# Nanobody design against a putative CheY

The target is the putative chemotaxis protein CheY from Candidatus Nitrosarchaeum limnium.

Target sequence: MGITAIIIEDDYELCEVEKELLELNEIVVLAIGNNGQEAVELYQKFKPDIVLMDVRMPNYDGIYGIENIRKFDPKSKIIMITAESNDDTIQKINELKASALILKPFDAAKLFKTIDGLFSKTEI

Starting nanobody, numbered sequentially: QVQLVQSGGGLVQAGGSLRLSCAASVRDLLLYVLGWYRQAPGKQRELVADIKVRGRTNYADSGKGRFTISRDNAKNTVYLQMNRLKPEDTAVYYCHARDVMDKSERAWGQGTQVTVSS

Computed backbone of the complex, before any changes:
């Protein structure tokens, strides 16, 4: 069984990129959600190995998503994605102990290296 | 910054075919929506076809059924196959790339003339 993921992103074109990149690395995308509340719901339903989640989304954002997932799964592997490099946002994400943070724009190599880093210790 | 280099235009008789190619100087072409536009003298540049990251295509009515866009991500190249060409297809054709993650980043090829004689 390969690594499983959900994607939480409100930009349809970016969802397509993220899904393609994950699938090229043989990661199974179980579902796509568009806000932080859907992130919680889909996480509970599918129990993915990783969550790829944008920080800024309408209504319930990625901060809401990670906070609420971590309430019942403190070991969840959550990769946060953001276009913002401001100190307040980055500090908040670090305080929530996201498994990784990726700044947009990113390429396939950055994404694969990040994911590999979350699982590479079990491969040694 | 993406650089796009086109090839494949020229003069062709009505009813003929041409294949346009556009090579991109990027590490990862799959991050881009790719397309072909054209501009006839005195007209605005118009979309001919585009192809999304996962291969979904969109065609303008003027070329639907005759033109095929494709991408080869391993070669960083996008193609436009144009069949059953008509004199009204005469234009300068431009390759276009748009970064999905950075909405302000787009690039155009240098343009190539396609001339269809009757």

All structures and binding effects here are predicted by computer, not measured in a laboratory.

## Mutant 1

Q: How does swapping the binder's arginine 27 to leucine, leucine 30 to threonine and lysine 52 to tyrosine alter the interaction?

A: The predicted interaction is greatly diminished, and the starting nanobody remains the working design. In its CDR1 loop, Leu30 rests against target Leu21 and Arg27 grazes Asp107; in CDR2, Lys52 brushes Glu13 and Glu16. The mutant cannot be placed reliably. Losing hydrophobic contact, positive charge or both may be responsible.

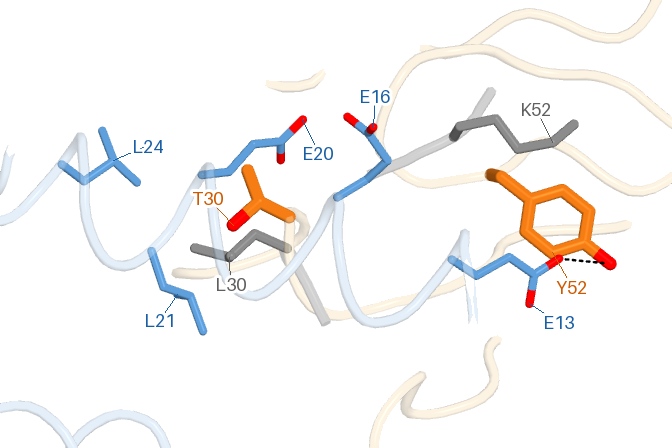
Leucine 30 to threonine and lysine 52 to tyrosine near target Glu13, Glu16 and Leu21, with old side chains gray, new ones orange and target residues blue. Throughout, dashed lines are the polar contacts of just the one model drawn; some don't hold up in repeat predictions, and the text doesn't count them.

## Mutant 2

Q: Is binding lower or higher after swapping leucine 30 to glycine?

A: Much lower, by prediction, with no dependable docking. Glycine has no side chain to cover target Leu21 and also loosens the backbone. This lone swap suggests that position 30 needs nonpolar bulk.

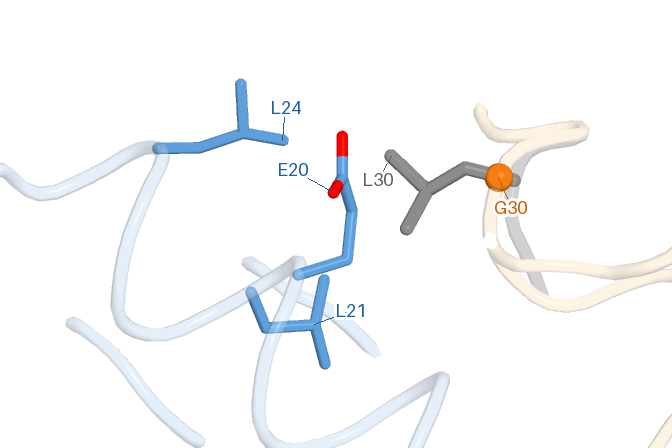
Leucine 30 to glycine, laid onto the working design's pose, by target Glu20, Leu21 and Leu24.

## Mutant 3

Q: Does leucine 31 to alanine help or hurt?

A: It hurts predicted binding badly. The binder's Leu31, in CDR1, only skims target Val17, Leu21 and Phe106, yet with alanine the model finds no convincing fit. Such light contacts hardly explain the loss; leucine may also support the loop.

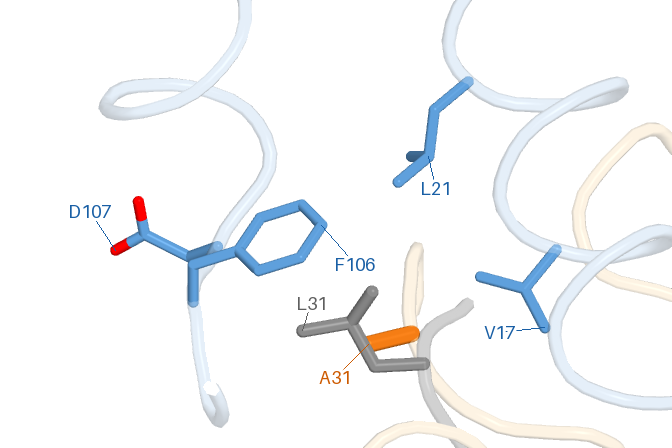
Leucine 31 to alanine near target Val17, Leu21, Phe106 and Asp107.

## Mutant 4

Q: Should lysine 52 to leucine, arginine 56 to isoleucine and valine 100 to tyrosine be avoided?

A: As a set, yes: predicted binding drops sharply and the placement becomes uncertain. The binder's Val100, in CDR3, nestles against the target helix at Glu13, Leu14 and Val17, where tyrosine may be too large. The CDR2 swaps also remove positive charges lying near target Tyr12, Glu13 and Glu16.

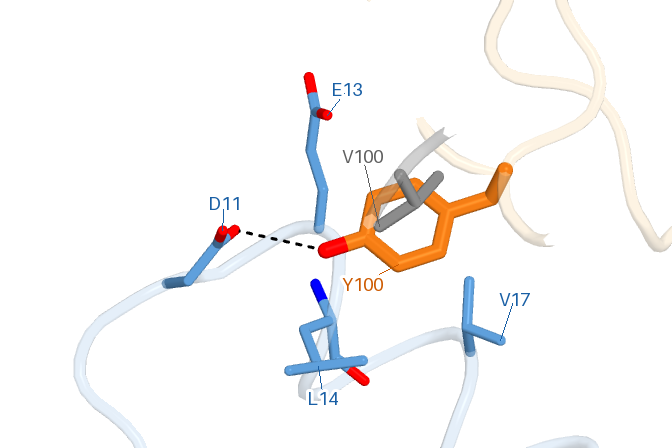
Valine 100 to tyrosine by target Glu13, Leu14 and Val17.

## Mutant 5

Q: How do lysine 52 to arginine and arginine 98 to glutamate alter the interaction?

A: The modelled interaction is far weaker, without a trustworthy pose. The binder's Arg98, in CDR3, forms a salt bridge with target Glu13, which glutamate would repel. That reversal is a likelier culprit than the charge-preserving swap at 52.

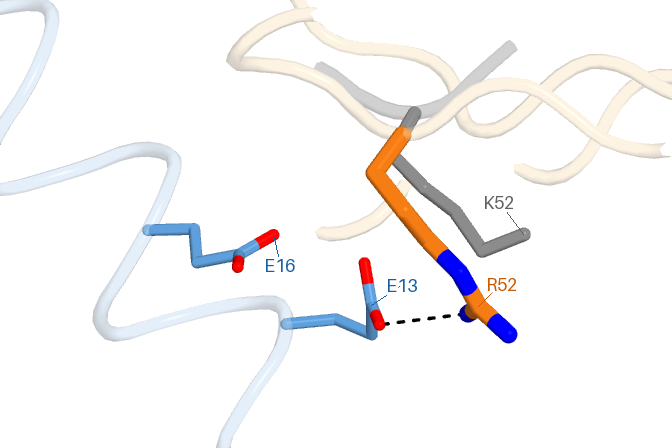
Lysine 52 to arginine near target Glu13 and Glu16.

## Mutant 6

Q: Is binding lower or higher after valine 33 to arginine and valine 100 to lysine?

A: Predicted binding is much lower, and no clear docking emerges. The binder's Val33 lies just within reach of target Glu13, so positive charge might seem welcome. However, both replacements are long, and Lys100 would bring a charge against nonpolar target Leu14 and Val17.

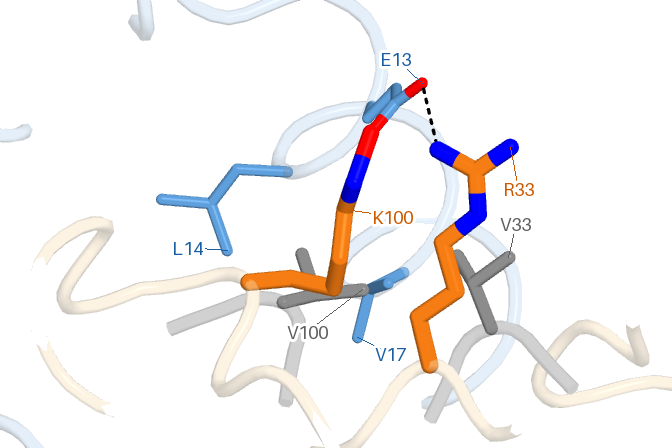
Valine 100 to lysine and valine 33 to arginine by target Glu13, Leu14 and Val17.

## Mutant 7

Q: Do valine 53 to arginine, arginine 54 to asparagine and valine 100 to methionine help or hurt?

A: They hurt heavily in the prediction, leaving the pose unresolved. The binder's Val53 leans on target Val17. Its Arg54 lies along Glu16 and Lys19 and, despite that lysine's like charge, forms salt bridges with Glu20 and Glu23. Short, neutral asparagine cannot replace those bridges, though the two lost valines may matter too.

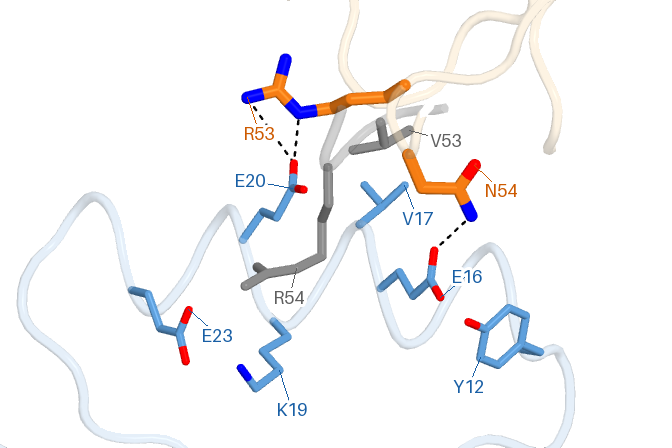
Arginine 54 to asparagine and valine 53 to arginine near target Val17, Glu20 and Glu23.

## Mutant 8

Q: Should leucine 31 to glutamate, arginine 98 to tryptophan and valine 100 to alanine be avoided?

A: Together, yes: computed binding falls steeply, with no credible placement. Glutamate would face a nonpolar target patch, tryptophan cannot form the salt bridge to target Glu13, and alanine offers less to Leu14 and Val17. Any of these could contribute.

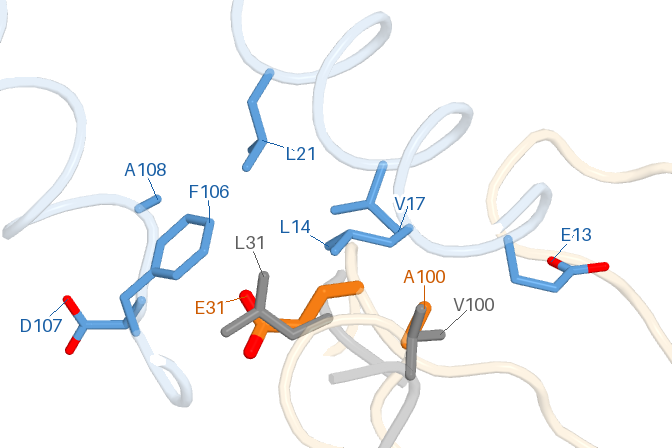
Valine 100 to alanine and leucine 31 to glutamate near target Leu14, Val17, Leu21 and Phe106.

## Mutant 9

Q: How do lysine 52 to arginine and aspartate 99 to alanine alter the interaction?

A: The predicted interaction is enhanced, and this becomes the working design. Where lysine made only glancing contact, Arg52 forms a salt bridge with target Glu13 and lies against Glu16. Binder position 99 has no lasting target contact before or after, but shedding its negative charge may suit this acidic surface. Neither swap is tested alone. Arg52 also appears in mutant 5, strengthening the suspicion against Glu98 there.

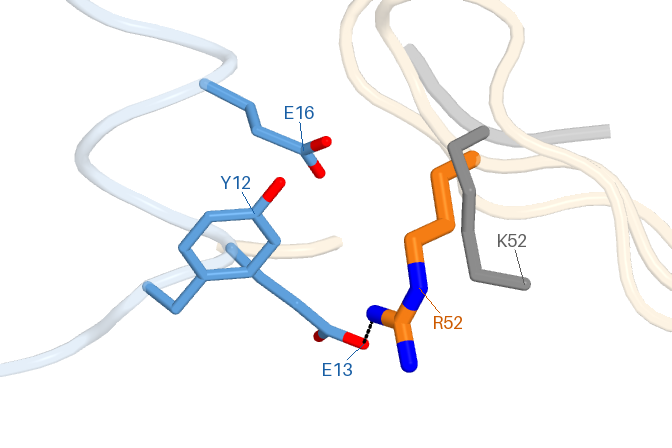
Lysine 52 to arginine by target Tyr12, Glu13 and Glu16.

## Mutant 10

Q: Is binding lower or higher after arginine 52 to tyrosine and arginine 98 to histidine?

A: Far lower in the model, which settles on no reliable complex, so mutant 9 stays. Both binder arginines pair with target Glu13. Tyrosine is neutral and histidine mostly so, which probably leaves that glutamate short of partners.

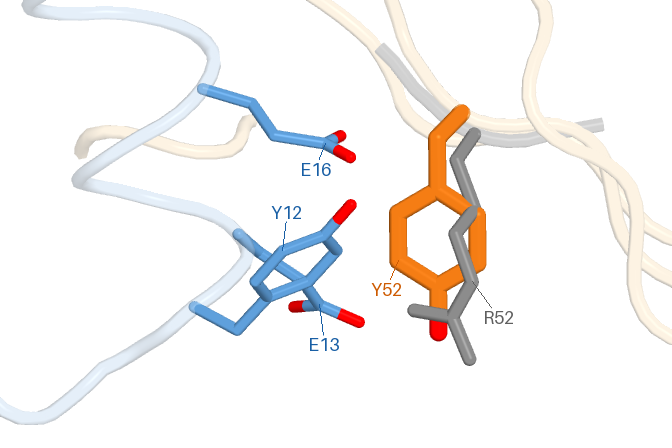
Arginine 52 to tyrosine by target Tyr12, Glu13 and Glu16.

## Mutant 11

Q: Does valine 100 to leucine help or hurt?

A: It severely hurts predicted binding, and the docking becomes doubtful. Leucine is hydrophobic too, but longer and branched farther from the backbone. This isolated swap suggests that the spot against target Glu13, Leu14 and Val17 demands valine's compact shape.

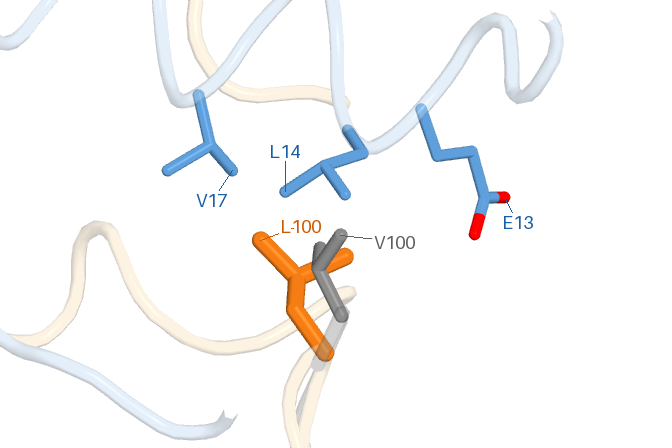
Valine 100 to leucine, laid onto the working design's pose, by target Glu13, Leu14 and Val17.

## Mutant 12

Q: Should arginine 52 to lysine, valine 53 to phenylalanine and arginine 54 to tyrosine be avoided?

A: In combination, yes: expected binding plunges and no firm pose remains. The swaps undo Arg52, put a large ring where Val53 meets target Glu16 and Val17, and remove the charge that pairs with target Glu20 and Glu23. Lys52 is tolerated in the starting nanobody, so the aromatic swaps are more suspect.

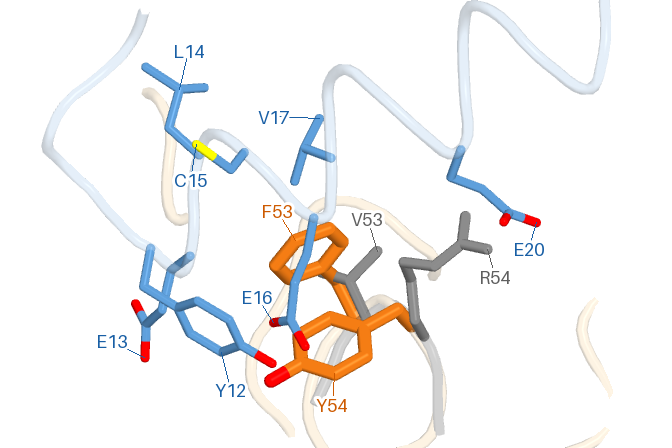
Arginine 54 to tyrosine and valine 53 to phenylalanine, laid onto the working design's pose, near target Glu16, Val17 and Glu20.

## Mutant 13

Q: How does leucine 31 to phenylalanine alter the interaction?

A: It strengthens the predicted interaction, giving a new working design. In mutant 9, the binder's Leu31 rests only on target Asp107. Phe31 keeps that contact and also reaches Val17 and Leu21. The broad ring apparently covers a nonpolar patch that leucine underfills, consistent with alanine's poor showing.

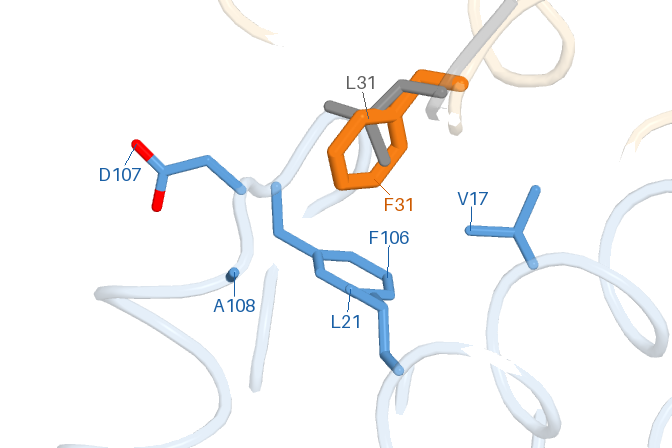
Leucine 31 to phenylalanine by target Val17, Leu21 and Asp107.

## Mutant 14

Q: Is binding lower or higher after leucine 30 to isoleucine, glutamate 105 to alanine and arginine 106 to glutamate?

A: Predicted binding is higher, and all three swaps enter the working design. Ile30 touches target Glu20 and Leu21 just as leucine does, and binder positions 105 and 106, in CDR3, make no persistent target contact. Elsewhere, the binder's Arg27 gains a salt bridge with target Asp107, and its Met101 now meets target Lys104. The loops may have shifted, but no single swap can be credited.

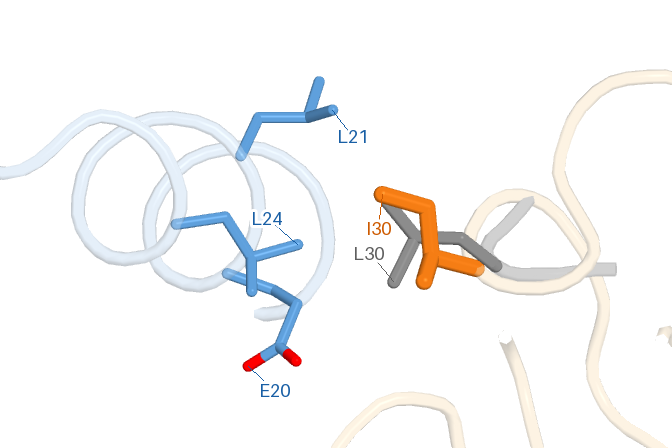
Leucine 30 to isoleucine by target Glu20, Leu21 and Leu24.

## Mutant 15

Q: Do phenylalanine 31 to leucine and glutamate 106 to arginine help or hurt?

A: They hurt modelled binding, so mutant 14 stays. Leu31 keeps target Asp107 but loses Val17 and Leu21, mirroring mutant 13. The binder's Met101 also loses target Lys104, while its Asp28 gains a hydrogen bond to the target's Ala108 backbone but approaches like-charged Asp107. Binder position 106 still has no steady contact, so the lost ring is the likelier cause.

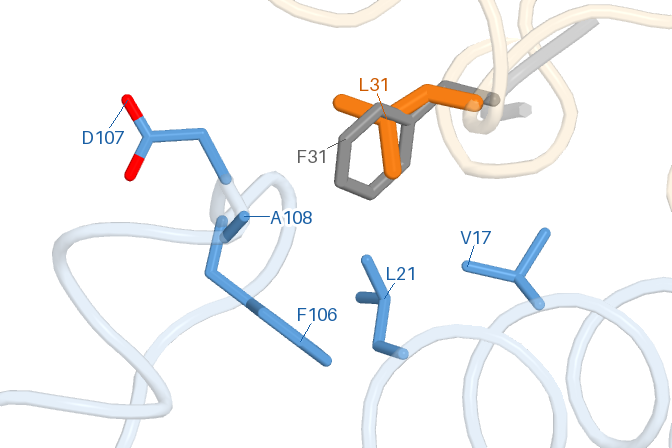
Phenylalanine 31 to leucine by target Val17, Leu21 and Asp107.

## Mutant 16

Q: Should phenylalanine 31 to isoleucine, arginine 54 to glutamine and arginine 98 to lysine be avoided?

A: As a group, yes: predicted binding drops drastically and the complex cannot be modelled with confidence. Isoleucine lacks the ring covering target Val17 and Leu21, and glutamine lacks the charge for Glu20 and Glu23. Lysine stays positive but may not reproduce arginine's grip on Glu13.

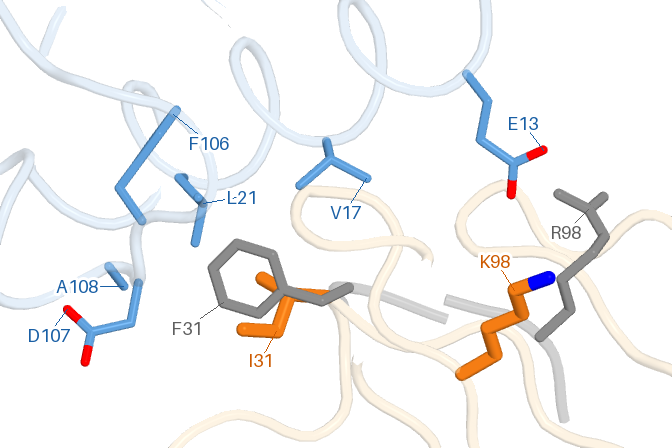
Phenylalanine 31 to isoleucine and arginine 98 to lysine near target Glu13, Val17 and Leu21.

## What this target wants

Mutant 14 is the best design overall, carrying Ile30, Phe31, Arg52, Ala99, Ala105 and Glu106. Its predicted binding is far better than the starting nanobody's, though its modelled interface is only moderately certain.

Final sequence: QVQLVQSGGGLVQAGGSLRLSCAASVRDLIFYVLGWYRQAPGKQRELVADIRVRGRTNYADSGKGRFTISRDNAKNTVYLQMNRLKPEDTAVYYCHARAVMDKSAEAWGQGTQVTVSS

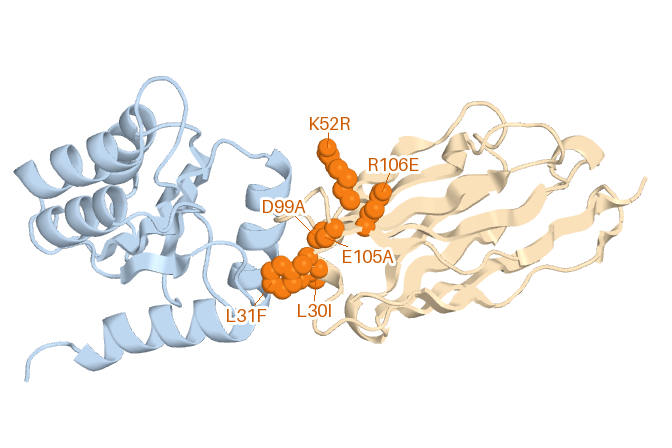
The final complex, target pale blue and binder pale orange, with side chains that differ from the start as orange spheres.

The predictions favor a fitted hydrophobic center. The binder's Phe31 covers target Val17 and Leu21, with isoleucine or leucine at 30 also on Leu21. Compact Val53 and Val100 meet target Val17, and Met101 lies against target Leu14, Lys104, Pro105 and Phe106.

Around that center, they favor positive side chains facing the target's acids. The binder's Arg27 pairs with Asp107, Arg54 with Glu20 and Glu23, Arg98 with Glu13, and Lys103 with Asp11 and Glu13. In the final model, its Arg52 pairs with target Glu16 and rests on Tyr12.

The predictions argue most directly against glycine at binder position 30, alanine at 31 and even leucine at 100. Replacing Val53, Arg54 or Arg98, or putting an uncharged residue at 52, also looks risky, although those swaps are only tested in combinations.